Side-chain replacements in a minibinder against Imm6

A helical tyrosine, with binder prolines gathered against it, marked one end of the site on the target, the Pseudomonas immunity protein Imm6. From there the site ran across leucine and isoleucine side chains to loops rich in acidic residues. Nothing was measured experimentally: all structures and binding effects were computational predictions.

Target sequence: MDNKQVLALVNDLPWTQKATIFLRVIDHVLNSFSTQVATQEKCREAVKLCWSWLQDHSVEPDRLAYYLDSEEIQDGPLAEHLFVEGSLEQDSLILVLLVVGFFAHEAYKQAGRSKEMSAAITEADEGAAEYVVDYIGRVGLVDKLSTYL

Starting binder sequence: SNISPRNRGKPLPPLFIELLIAKHNASVAFSRYRQAVADGDPEAAAAWIALYEELLEEIAEYEEDIAEAKRERQ

Folding the sequences together gives this model.
């Protein structure tokens, strides 16, 4: 199944089903950061918050948005690794952050706080699923995604 | 303003995320430059500041591409 066919099937899913399969797929990319301990820990933290929000919506939207909006996530001593354009590590980071943004957008919307979204979170609406599927393809996980469709 | 050929056609959320990564890489490069200066290693310092300056150019390109993409969506 190619990315266009996969995207069409994904687009037909309710938001909660999209979000669930995206989280299941990105659990597989966390090992891409095994030599980048600080990055791996930050991504694992963000994914854990997404799972928690999916379960009971108790996670504040700002906690999810932190990973896209906060300069501290990228500047701390634990995150002193350079990322290389086109590398698996960078594409995996982009994929994780796309999914976290997808969650943060919905979290603000459900909390009635849409006016508080940054520009990045505003653009991570349901149309962002195309970008998630594109990056799932770039990290070689489209077959894995297909098993959840 | 002109859209950089490197970034033409990218969706907005990836552009915002790529900007974030470029800013992170610039911060790391500058920190390593300062450390190389403190260590008295001028070859390393020159390499790190050159990378930092290249990253500043990439950041400016991403910021322009985001601005252009916003105009196209309106």

The 74-residue binder laid its first helix along this site, with further contacts from the preceding loop and the second helix. Each round made a replacement in the best design so far and was judged against that design.

Round 1. Following replacement of proline 13 by leucine, near the start of the binder's first helix, the complex was predicted to be more stable. Pro13 had rested against target Glu123 and Tyr131; Leu13 kept both and also reached Leu98 and Ala124. The longer nonpolar side chain probably filled this patch better, outweighing the contacts lost between binder Pro14 and target Tyr135 and between binder His24 and target Gln74. Leu13 was carried forward.

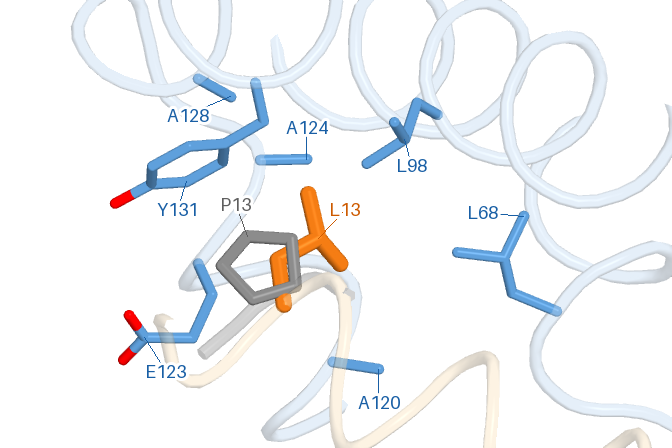
Binder proline 13 (gray) to leucine (orange), with target residues in blue, including Leu98, Glu123, Ala124 and Tyr131. In every panel, a dashed line is a polar contact in that particular model; a bond that most other predictions lack is treated as absent in the text.

Round 2. Changing leucine 13 to arginine yielded a binder expected to grip the target far less firmly. Arg13 formed salt bridges with target Glu123 and Asp125, hydrogen-bonded to the Glu123 backbone and lay against Ala128 and Tyr131, but gave up Leu98 and Ala124. Binder Leu12 also lost target Glu123, while binder Pro14 regained Tyr135. The new polar contacts apparently could not repay the cost of putting a charge into a largely nonpolar patch. Leu13 stayed.

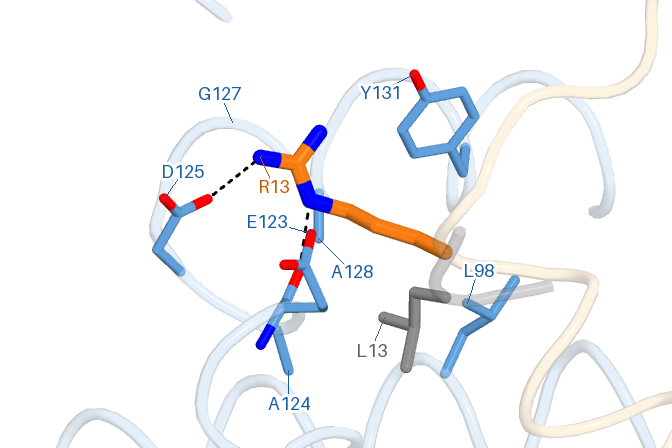
Leucine 13 to arginine, with target Leu98, Glu123, Asp125 and Tyr131.

Round 3. Proline 11 to isoleucine was evaluated for its effect on binding, and the computed call was strongly unfavorable. Both residues, in the loop before the first helix, leaned on target Tyr131, and binder Leu20 gained a contact with target Ile73. The contacts did not explain so large a loss. Pro11 was retained.

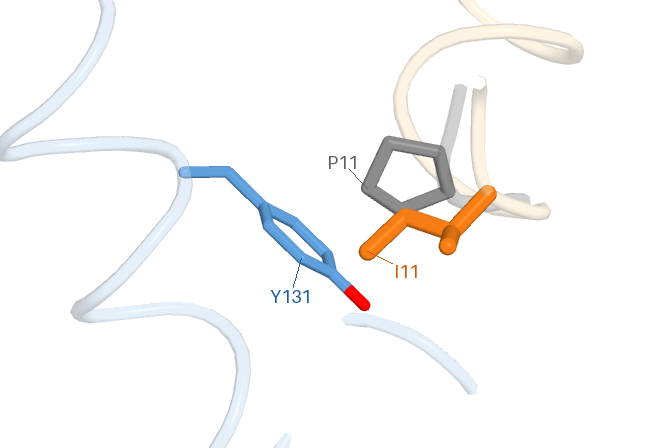
Proline 11 to isoleucine, beside target Tyr131.

Round 4. After the change of proline 14 to isoleucine, the modelled complex was more stable. In the best design so far, Pro14 had touched only target Tyr131; Ile14 instead met Leu98 and Tyr135, and binder His24 recovered its contact with target Gln74. A larger hydrophobic side chain here likely extended the nonpolar packing at the start of the helix. Ile14 was carried forward alongside Leu13.

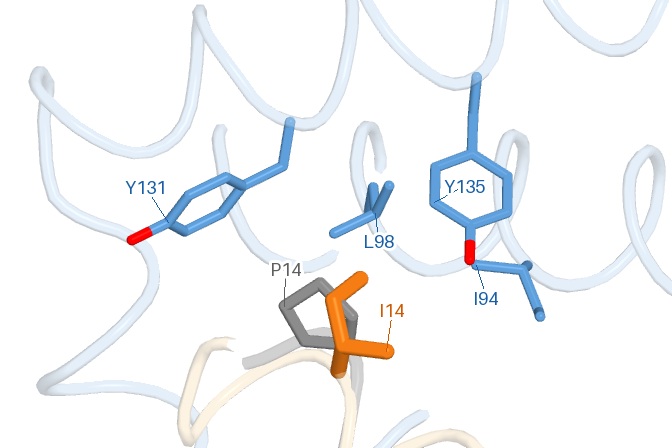
Proline 14 to isoleucine, with target Ile94, Leu98, Tyr131 and Tyr135.

Round 5. Changing isoleucine 21 to threonine gave a binder predicted to hold the target less firmly. Ile21, midway along the first helix, had nestled among target Phe83, Gln90, Leu93 and Ile94. Thr21 offered only a hydrogen bond to Gln90, and binder Arg32 lost its contact with target Leu82. The smaller, polar side chain probably left a mostly hydrophobic pocket underfilled. Ile21 was kept.

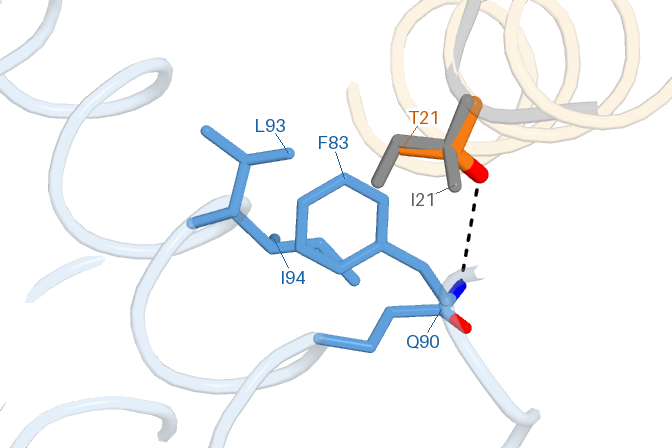
Isoleucine 21 to threonine, among target Phe83, Gln90, Leu93 and Ile94.

Round 6. Histidine 24 to glutamine was assessed, and the predicted effect on binding was neutral. From the first helix, His24 had contacted target Gln74 and Phe83 and hydrogen-bonded to the His81 backbone, whereas Gln24 only grazed these loops. Gains elsewhere may have compensated: binder Lys10 paired with target Glu85, and binder Val28 and Leu51 reached target Ala79 and Leu82, respectively. His24 stayed.

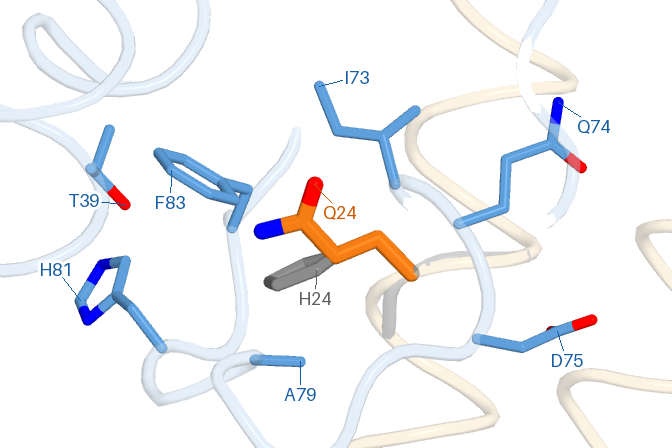
Histidine 24 to glutamine, with target Ile73, Gln74, Ala79, His81 and Phe83.

Round 7. With arginine 6 changed to lysine, the complex was computed to be about equally stable. Either residue formed a salt bridge from the binder's leading loop to target Glu85, suggesting that the two positive side chains were interchangeable here. Arg6 was retained.

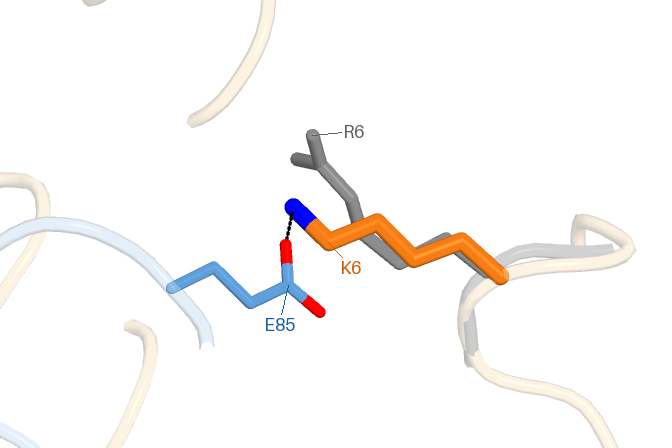
Arginine 6 to lysine, beside target Glu85.

Round 8. Changing histidine 24 to tyrosine produced a binder expected to grip about as firmly as the best design so far. Tyr24 remained against target Phe83 but lacked the Gln74 contact and the hydrogen bond to His81. Binder Val28 gained target Ala79, and binder Arg32 lost target Leu82. Together with the glutamine result, this suggested that the histidine's hydrogen bond was dispensable. The replacement was not adopted.

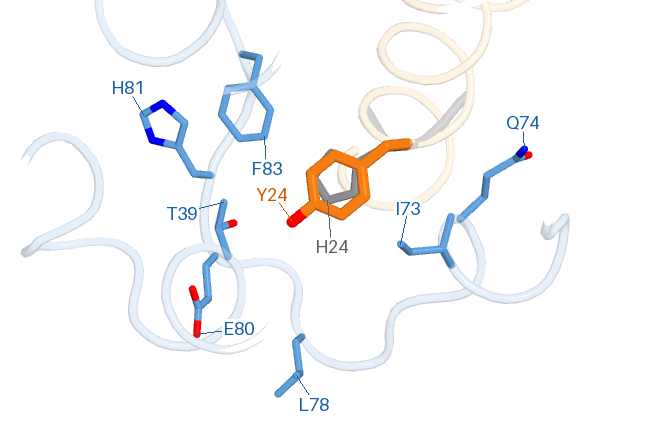
Histidine 24 to tyrosine, with target Gln74, His81 and Phe83.

Round 9. Serine 31 to histidine was evaluated, and the computed call on binding was neutral. Ser31, late in the first helix, had only brushed target Glu80, and His31 found no lasting partner. Target Leu82 gained a contact with binder Leu51 and lost one with binder Arg32. The position seemed too peripheral to matter much, and Ser31 stayed.

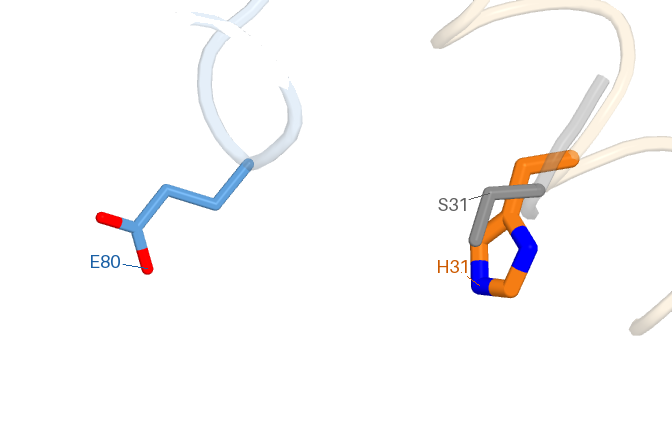
Serine 31 to histidine, near target Glu80.

Round 10. Following the change of valine 28 to phenylalanine, predicted stability was about the same. Val28, on the first helix, had touched target Glu80 and Leu82; the ring added Ala79 and His81, and binder Leu51 also reached Leu82. However, binder Leu20 lost target Leu68, binder His24 lost target Gln74, and binder Arg32 lost its hydrogen bond to target Glu80. Gains and losses plausibly cancelled. Val28 was kept.

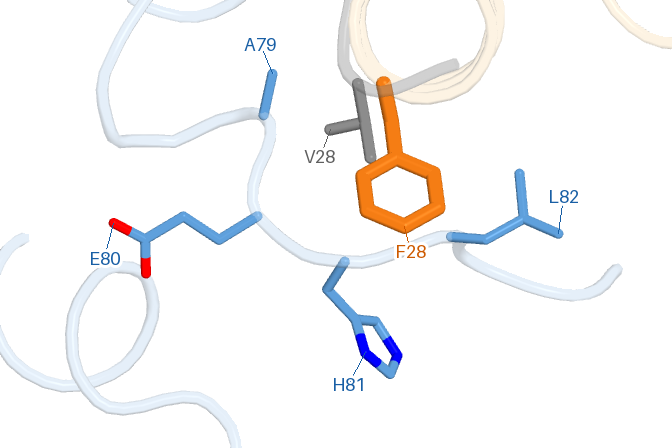
Valine 28 to phenylalanine, with target Ala79, Glu80, His81 and Leu82.

Round 11. Changing arginine 32 to lysine yielded a binder modelled to hold on about as firmly. Arg32, far along the first helix, had hydrogen-bonded to the backbone of target Glu80 and touched Leu82, while Lys32 simply lay against Glu80. That hydrogen bond apparently contributed little, perhaps because water competes well at an interface's edge. Arg32 remained.

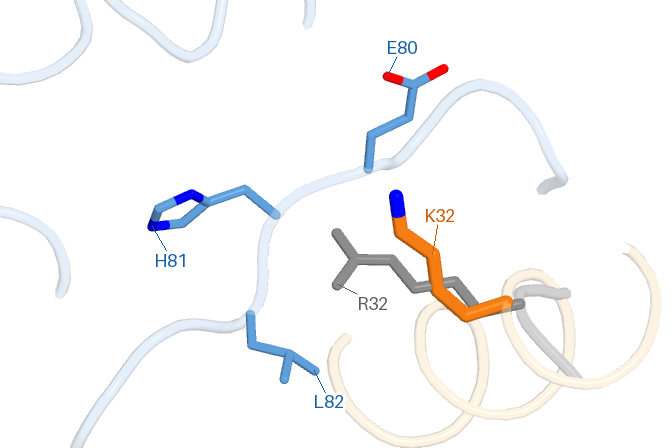
Arginine 32 to lysine, with target Glu80, His81 and Leu82.

Round 12. Leucine 13 to isoleucine was examined, and the binding prediction was neutral. Ile13 preserved the contacts with target Leu98, Glu123 and Tyr131, though not Ala124, and binder Val28 picked up target Ala79. Unlike proline and arginine, both isomers reached Leu98, which supported the idea that this patch rewarded nonpolar bulk. Leu13 stayed.

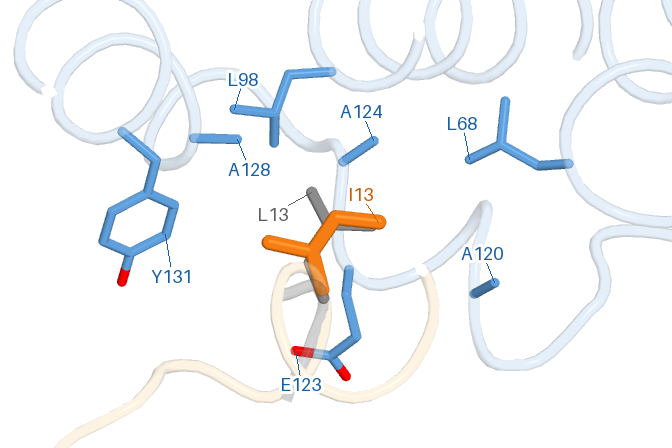
Leucine 13 to isoleucine, with target Leu98, Glu123, Ala124 and Tyr131.

Round 13. After the change of arginine 32 to threonine, the complex was predicted to be similarly stable. The short side chain gave up target Glu80 and Leu82 and merely skimmed Leu78. Neither length nor positive charge therefore seemed necessary at this position. The replacement was set aside.

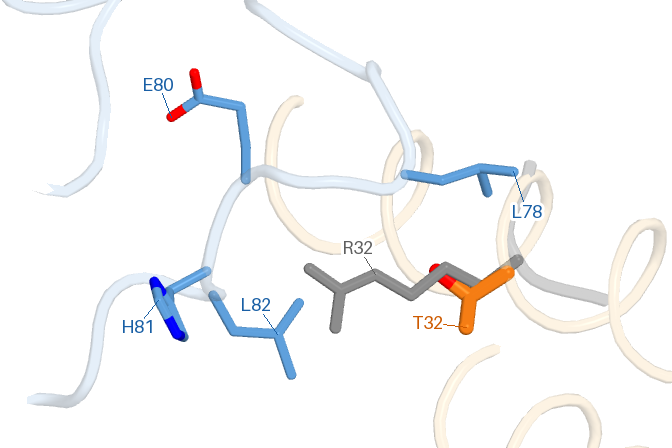
Arginine 32 to threonine, with target Leu78, Glu80 and Leu82.

Round 14. Changing asparagine 25 to methionine left the binder's expected grip about the same. Met25, in the first helix, still lay against target Leu82 and Phe83 but lacked asparagine's hydrogen bond to the Phe83 backbone. Target Glu85 gained a salt bridge with binder Lys10 but also came near the like charge of binder Glu18. Binder Ile21 lost target Phe83, Gln90 and Ile94, and the contacts left it unclear why these losses were tolerated. Asn25 was retained.

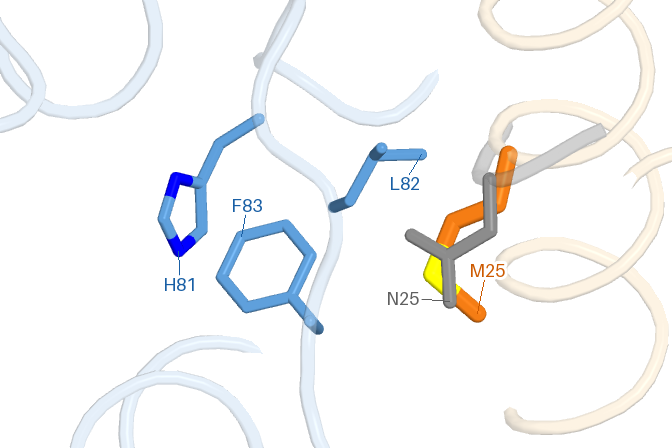
Asparagine 25 to methionine, with target His81, Leu82 and Phe83.

Round 15. Alanine 29 to glycine was evaluated, and its computed effect on binding was neutral. Both residues made only glancing contact with target Leu82, so removing the methyl group presumably cost little, even though glycine tends to loosen a helix. Ala29 stayed.

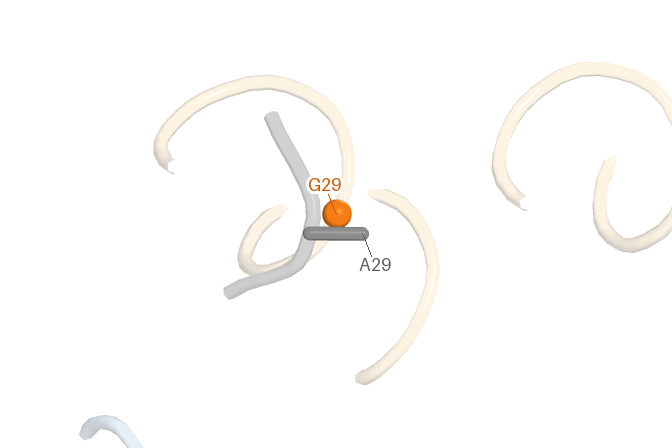
Alanine 29 to glycine, with no target residue near enough to be drawn.

Round 16. With proline 11 changed to serine, the modelled complex was about as stable as before. Ser11 maintained the loop's contact with target Tyr131, so the proline ring did not appear essential. The earlier penalty for isoleucine may instead have reflected its branched bulk, although all three residues touched the same tyrosine. Pro11 was kept.

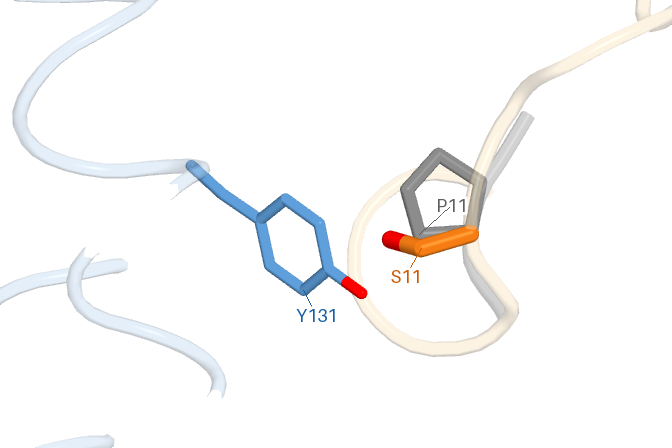
Proline 11 to serine, beside target Tyr131.

The best design overall came from round 4 and combined proline 13 to leucine with proline 14 to isoleucine. It was predicted to bind far better than the starting design, and its interface was modelled with confidence.

Final binder sequence: SNISPRNRGKPLLILFIELLIAKHNASVAFSRYRQAVADGDPEAAAAWIALYEELLEEIAEYEEDIAEAKRERQ

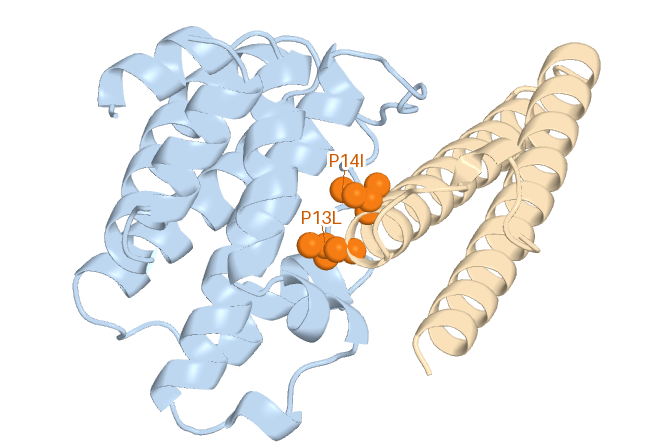
The whole final complex, with the target in pale blue, the binder in pale orange and binder Leu13 and Ile14 as orange spheres.

For this target, the predictions favored a helix presenting medium-sized aliphatic side chains: leucine or isoleucine at binder position 13 against target Leu98 and Tyr131, isoleucine at 14 against Leu98 and Tyr135, and isoleucine at 21 among Phe83, Gln90, Leu93 and Ile94. Binder Phe16, Ile17 and Leu20 continued this nonpolar face, and binder Lys23 and Arg73 formed salt bridges with target Glu71 and Glu123, respectively, but none of these was varied.

The predictions were more permissive opposite the target's loops. Arginine or lysine served at binder position 6, and the replacements tried at 24, 25, 28, 29, 31 and 32 made little difference. They favored avoiding arginine at 13 and threonine at 21, where new polar bonds came at the expense of hydrophobic packing, and preferred compact proline or serine to isoleucine at 11.